The target is a single-stranded DNA-binding protein from Eubacteriales, possibly only one domain of it; proteins of this family coat and protect exposed single-stranded DNA. The binder is an 87-residue minibinder.

Target sequence: MNKIMLIGRLTRDPEIRYSTNDNNTAIARYTLAVNRPFRKNGEQQADFLPCIAFGKTAEFAEKYLAKGMRVAVEGRIQTGSYTVNADLKM
Starting binder sequence: DIANEPMVVFAFIYISKSGEKVEIALGATESTIILGERDKEGPFTEEEKEELISLIRKLLQEAKKEIPKISEKSIERFLSRLREFLN

The two are predicted to dock like this:
Amino acid sequence: MNKIMLIGRLTRDPEIRYSTNDNNTAIARYTLAVNRPFRKNGEQQADFLPCIAFGKTAEFAEKYLAKGMRVAVEGRIQTGSYTVNADLKM
Amino acid sequence: DIANEPMVVFAFIYISKSGEKVEIALGATESTIILGERDKEGPFTEEEKEELISLIRKLLQEAKKEIPKISEKSIERFLSRLREFLN
Repeated sequence: MNKIMLIGRLTRDPEIRYSTNDNNTAIARYTLAVNRPFRKNGEQQADFLPCIAFGKTAEFAEKYLAKGMRVAVEGRIQTGSYTVNADLKM
Repeated sequence: DIANEPMVVFAFIYISKSGEKVEIALGATESTIILGERDKEGPFTEEEKEELISLIRKLLQEAKKEIPKISEKSIERFLSRLREFLN
């Protein structure tokens, strides 16, 4: 099983493009700021997790997601390449 | 093919007990469930959490009727994490 659950806020509006290699498949990129469990020097710390979505999930991100929104997403973690929706690129 | 997976979408406004309008969008495919919310200030009450979890469960079951490949396991995983999201 390769499933990951993320809760965070979008740092900016999703970036949308369409792939010429795959019949204009929508591709959305966005970053979630995920709070760490404790503060450092009185300041909230966050991890910035890049996400990528394809097809209908990319169109969803374009239409409904925007900077500052809180998101709960189930996706997959993958290194070195992208596939499924909401991949985490390290 | 993940790029060609169909999606069921529910977009609505939840009105809290205090009258606060919360925009919610929920999307479900075979491979992913995603929920976005905007305009919530402060935490949900316990009553609001239970109401929203019940509603989202019902909507995901409706999505599964449209897309049978959406698994019960994925729905329950998402709902278990949704309680944390609403805190």

The binder met two surfaces of the target. One was a helix presenting K56, T57, F60 and Y64. The other was a group of strands that included M5, I7 and the run from R70 to E74. Binder strand 3 lined up with that run: I33, L35 and E37 made backbone-to-backbone hydrogen bonds with target E74, A72 and R70. On the binder's helix 2, F78 packed against target M5 and A72, while F85 covered I7, R70, V71 and A72. Binder M7, V9, A25 and I34 all touched target F60.

Every structure here is a computed model, and every verdict on binding was calculated from such models, not measured. Each round's swaps were made together on the working design, which changed only when the prediction improved.

## Round 1: I15K and R83P

The predicted outcome of I15K with R83P for engagement of the target was an improvement, and both swaps were carried forward. I15 sat on strand 1 and R83 on helix 2, and neither residue touched the target before or after. The contacts therefore don't explain the gain, and nothing separates the two swaps.

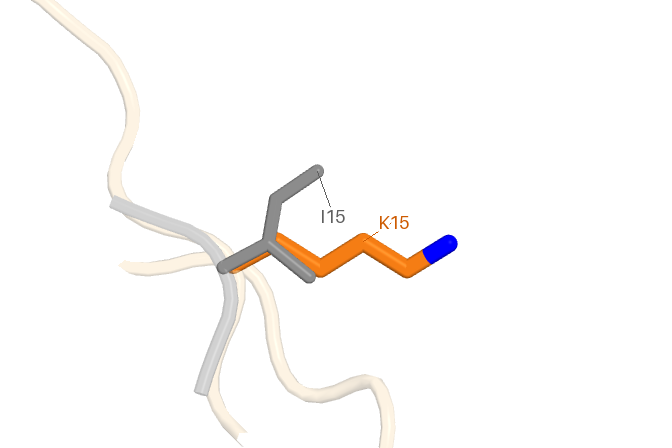
Close-up of I15K, with the old side chain in gray and the new one in orange; target residues would be blue, but none is close enough to be drawn. These views use one predicted model apiece and draw its polar contacts as dashes; the discussion ignores those that don't recur across predictions.

## Round 2: R38K and F85L

R38K with F85L left the binder's predicted hold on the target looser than the working design's, so neither was kept. K38, in a loop, still packed on target M69. L85 still reached I7, R70, V71 and A72 and kept its backbone hydrogen bond to R70. Leucine is smaller than phenylalanine and has no aromatic ring, which may have weakened that packing.

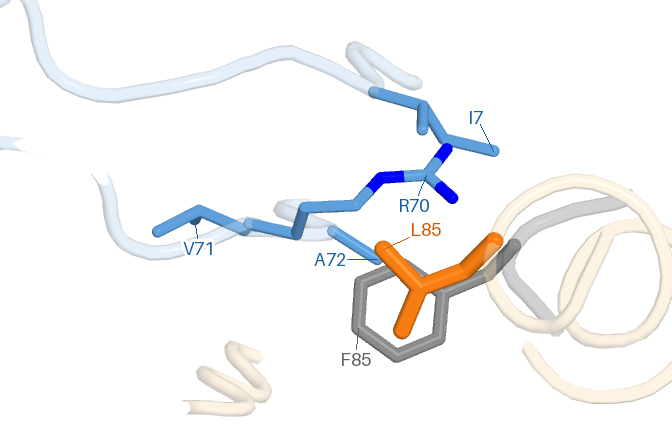
Close-up of F85L beside target residues I7, R70, V71 and A72.

## Round 3: V9I and R38P

The predicted effect of V9I with R38P on binding, judged against the working design, was a large reduction, and both were dropped. I9 packed on target F60 and Y64 just as V9 had. P38, however, was left with only a slight touch on M69, where R38 had packed. Losing the long arginine side chain is the likelier cause, though the pair was never split.

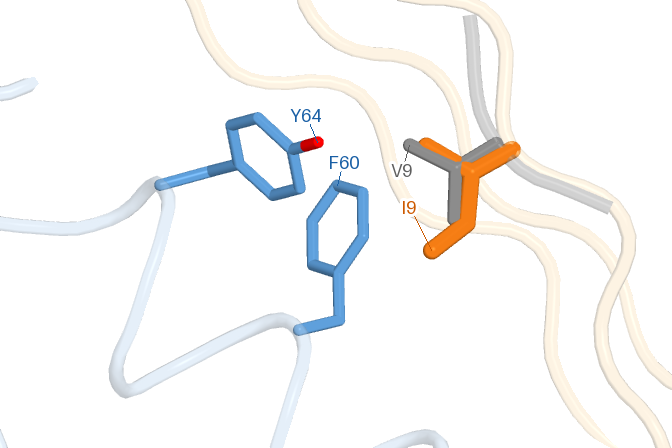
Close-up of V9I beside target residues F60 and Y64.

## Round 4: T32V and F85L

With T32V and F85L introduced, the predicted verdict for binding was impairment, and the working design stood. Residue 32, on strand 3, lay only loosely against target T57, V73 and E74 with either side chain. Next to it, the backbone of S31 exchanged its hydrogen bond to K3 for one with R76. L85 again kept the contacts of F85, so the missing ring is again a plausible cause, but not an isolated one.

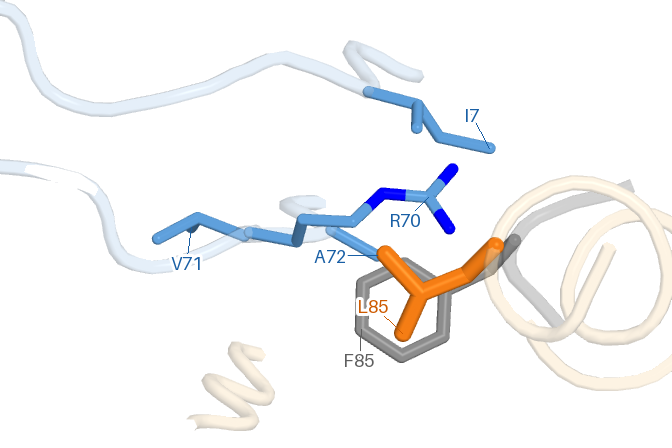
Close-up of F85L, this time made alongside T32V, with target residues I7, R70, V71 and A72.

## Round 5: A3N and N87K

As a variant of the working design, the one carrying A3N and N87K was predicted to be a much weaker binder of the target, and it was set aside. N3, in a loop near the start of the chain, packed on target F54, which A3 had only brushed. At the other end, N87 had made a backbone hydrogen bond to R70; K87 instead placed a positive charge near that positive arginine. Repulsion between the two probably hurt.

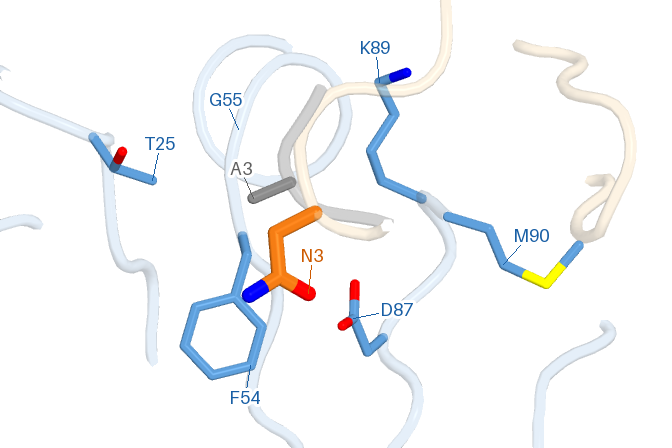
Close-up of A3N beside target residues T25, F54, G55, D87, K89 and M90.

## Round 6: M7L and N87D

Our calculations indicated that M7L with N87D disfavored complex formation with the target, and neither swap was retained. L7 held on to target K56 and F60 but lost T57, as might be expected of a shorter side chain. D87 brought a negative charge near R70, yet it made only slight contact there and the backbone hydrogen bond was gone. Either change could have contributed.

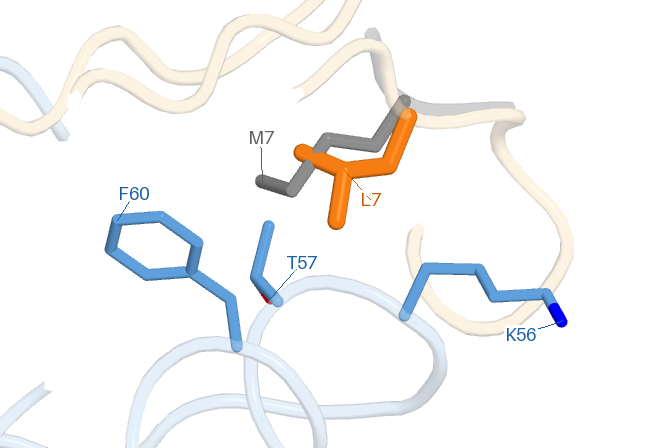
Close-up of M7L beside target residues K56, T57 and F60.

## Round 7: E5D, G36R and F85N

The predicted outcome of E5D, G36R and F85N for engagement of the target was a large loss, and the working design was unchanged. D5 stayed loosely near target K56. R36 gained a good deal: its side chain hydrogen-bonded to the backbone of Y64 and packed on L65, M69 and V71. N85 kept its backbone hydrogen bond to R70 but no longer packed on R70 or V71. A polar side chain suits this largely greasy patch poorly, which may have outweighed the gains.

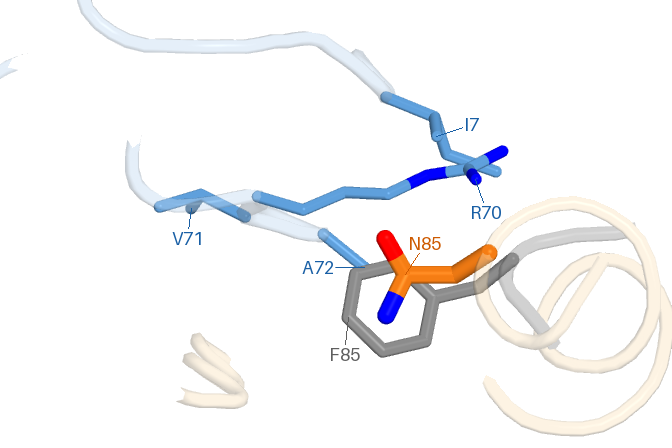
Close-up of F85N beside target residues I7, R70, V71 and A72.

## Round 8: I2E, I34T and F85L

I2E, I34T and F85L together left the predicted hold on the target looser than before, and none was adopted. E2 formed a salt bridge with target R76, where I2 had packed on N85. T34 kept F60 and V73 but lost V71, while L85 matched the contacts of F85. The new charge pair evidently did not make up for the smaller, less greasy side chains, if those were the cause.

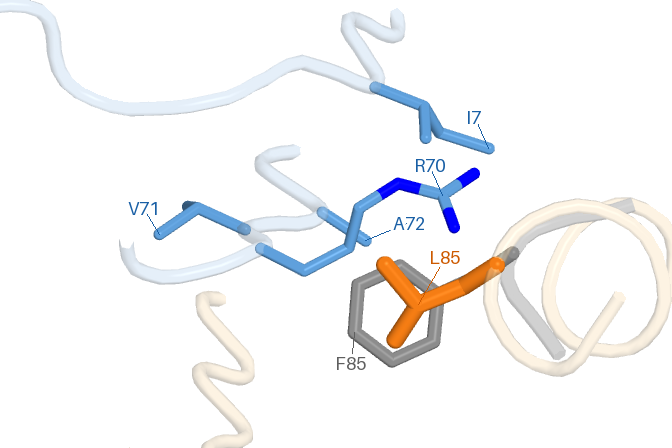
Close-up of F85L, here made with I2E and I34T, beside target residues I7, R70, V71 and A72.

## Round 9: A25G and F78S

The predicted effect of A25G with F78S on binding, judged against the working design, was a large reduction, and both were rejected. A25, on strand 2, had packed on target F60 and Y64; G25, with no side chain, merely grazed F60. F78 had packed on M5 and A72, while S78 only skimmed M5 and E74. Both swaps removed greasy surface, which probably explains the loss without dividing the blame.

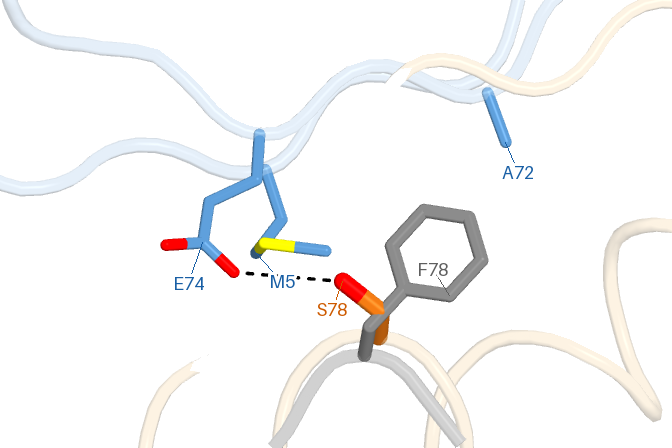
Close-up of F78S beside target residues M5, A72 and E74.

## Round 10: A3K, V9A and K73A

With A3K, V9A and K73A introduced, the predicted verdict for binding was no real change, so the working design was kept. K3 packed on target D22 and formed a salt bridge with it. The smaller A9 kept F60 but lost Y64. K73, on helix 2, had scarcely met M1, and A73 met nothing. The gain at position 3 may have offset the loss at position 9.

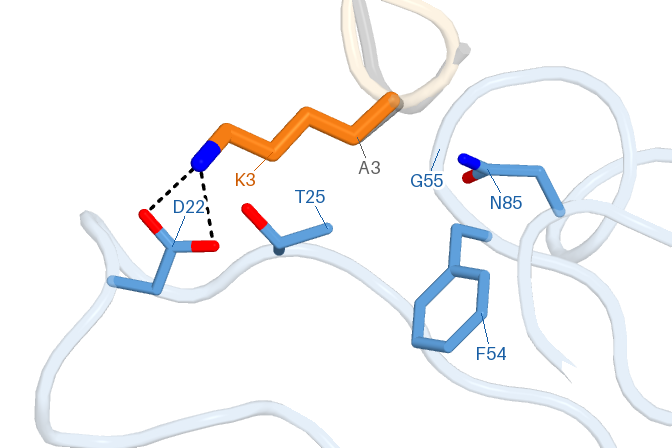
Close-up of A3K beside target residues D22, T25, F54, G55 and N85.

## Round 11: A25V and F85I

As a variant of the working design, the one with A25V and F85I was predicted to be a weaker binder of the target, and it was not carried on. V25 packed on target F60 and Y64, as A25 had. I85 kept I7, A72 and the backbone hydrogen bond to R70, but its packing on R70 and V71 disappeared. The smaller, non-aromatic side chain is the likelier culprit, though the bulk added at position 25 can't be excluded.

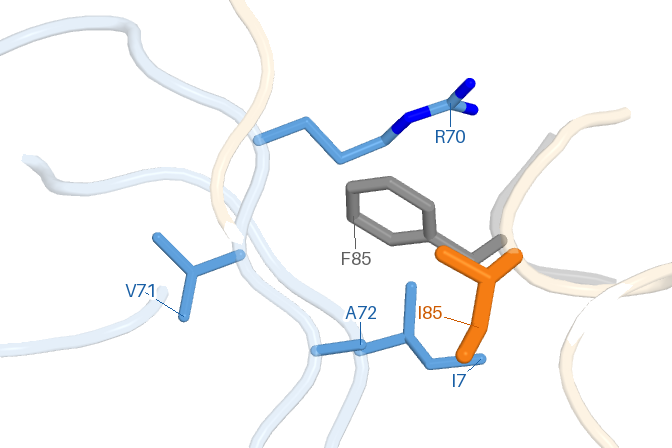
Close-up of F85I beside target residues I7, R70, V71 and A72.

## Round 12: I2L, F85I and N87M

Our calculations indicated that I2L, F85I and N87M strongly disfavored complex formation with the target, and all three were discarded. L2 packed on target D87 instead of N85. This time I85 touched all four of F85's partners, but its backbone hydrogen bond to R70 was missing. M87 packed on R70 and also lacked the backbone hydrogen bond N87 had made. Losing two hydrogen bonds to one residue may have been costly.

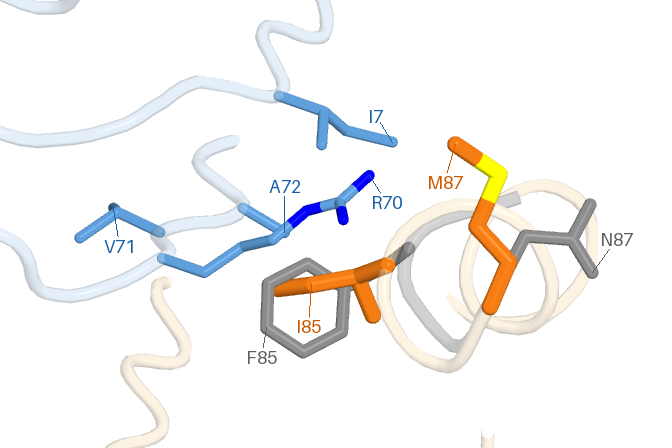
Close-up of F85I and N87M beside target residues I7, R70, V71 and A72.

## Round 13: G27K, I33F and F85V

The predicted outcome of G27K, I33F and F85V for engagement of the target was a large loss, and the working design stayed put. Before the swaps, G27 lay near target F60, I33 paired with the backbone of E74, and F85 covered its usual patch. Afterwards, the model placed none of the three new residues reliably, so contacts can't say which did the harm.

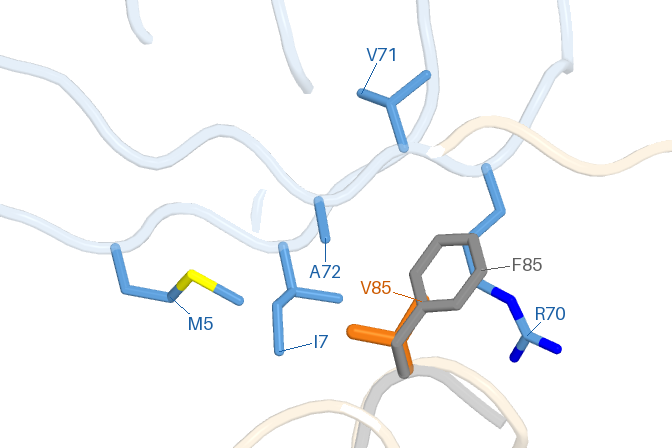
Close-up of F85V beside target residues M5, I7, R70, V71 and A72.

## Round 14: V9I, A11P and E37Q

V9I, A11P and E37Q left the binder's predicted hold on the target tighter, and all three were carried forward. I9 still packed on target F60 and Y64, and P11 still packed on Y64. Q37 kept its backbone pairing with R70 but lost the side-chain packing there. Meanwhile D39, which was not swapped, gained a salt bridge with R9. That attraction between opposite charges may have helped, but no single swap can be credited.

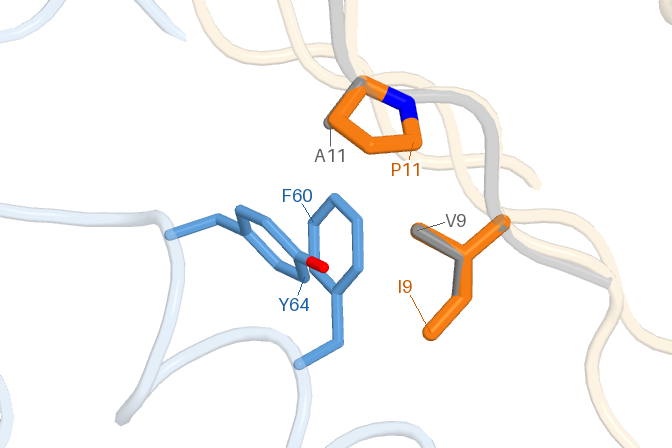
Close-up of V9I and A11P beside target residues F60 and Y64.

## Round 15: Q37N, R77K and E84T

The predicted effect of Q37N, R77K and E84T on binding, judged against the new working design, was a reduction, and none was kept. N37 preserved the backbone pairing with target R70. K77 kept its positive charge but lost R77's salt bridge with E74. T84 still packed on I7, without E84's backbone hydrogen bond to R70. The two lost polar contacts probably mattered.

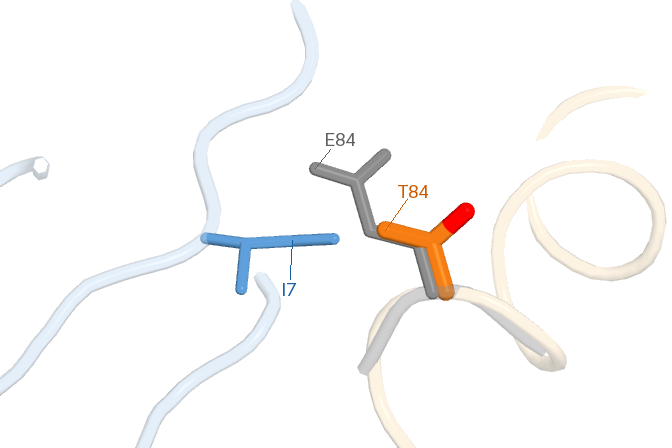
Close-up of E84T beside target residue I7.

## Round 16: D39P and F85V

With D39P and F85V introduced, the predicted verdict for binding was impairment, and the working design stood. P39 packed on target M69 but, having no charge, gave up the salt bridge with R9. V85 kept I7, A72 and the backbone hydrogen bond to R70, and lost its packing on R70 and V71. Both losses fit the result.

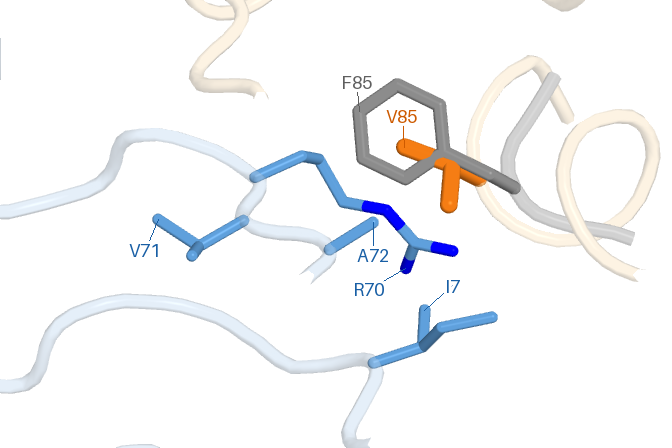
Close-up of F85V, made with D39P, beside target residues I7, R70, V71 and A72.

## Round 17: A3I and Q37D

As a variant of the working design, the one with A3I and Q37D was predicted to be a weaker binder of the target, and it was not adopted. I3 packed on target T25. D37 kept its backbone pairing and added a salt bridge with R70, and N87 regained its backbone hydrogen bond to R70. Contacts were gained, not lost, so they don't explain this result.

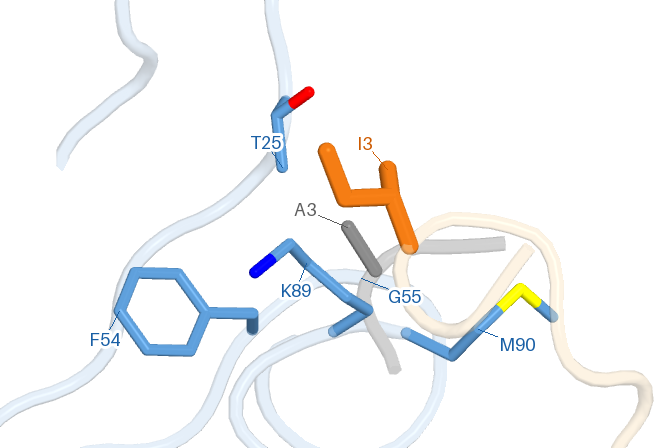
Close-up of A3I beside target residues T25, F54, G55, K89 and M90.

## The design that came out ahead

The best design overall was the one from round 14, carrying I15K, R83P, V9I, A11P and E37Q. It was predicted to bind far better than the starting design.

Final binder sequence: DIANEPMVIFPFIYKSKSGEKVEIALGATESTIILGQRDKEGPFTEEEKEELISLIRKLLQEAKKEIPKISEKSIERFLSRLPEFLN

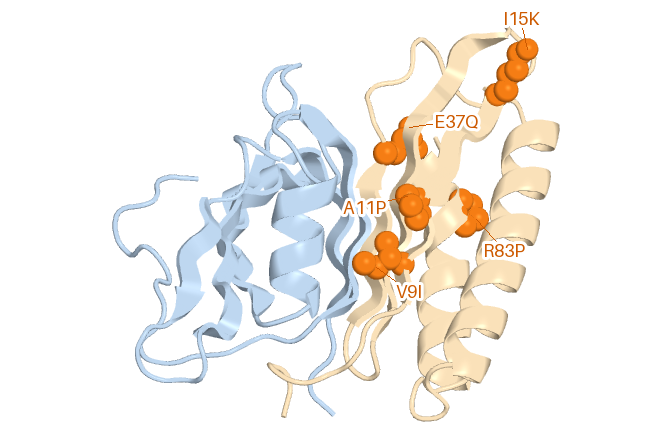
The whole final complex, with the target in pale blue, the binder in pale orange and the side chains that differ from the start as orange spheres.

## What this target wants from a binder

The predictions favor a large aromatic side chain at binder position 85, over target I7, R70, V71 and A72. Leucine, isoleucine, valine and asparagine there all came in losing rounds, though always with other swaps. F78, against M5 and A72, looks similar, on the evidence of one paired swap to serine.

Against target F60 and Y64, the predictions favor compact greasy residues: isoleucine or valine at 9, alanine at 25, and proline or alanine at 11. Both glycine and valine at 25 came in losing rounds, so its size may matter in both directions.

Charge should be matched to the target: D39 opposite R9, and R77 opposite E74. Lysine at 87, near R70, is best avoided. Yet extra salt bridges did not guarantee a better prediction, as E2 and D37 showed. At 37, glutamine belongs to the best design, while asparagine and aspartate came in losing rounds.

Finally, the backbone pairing of strand 3 with target residues 70 to 74 runs through the final design and is worth protecting. Proline at 38, beside M69, is a risk, though it was tried only once and in company.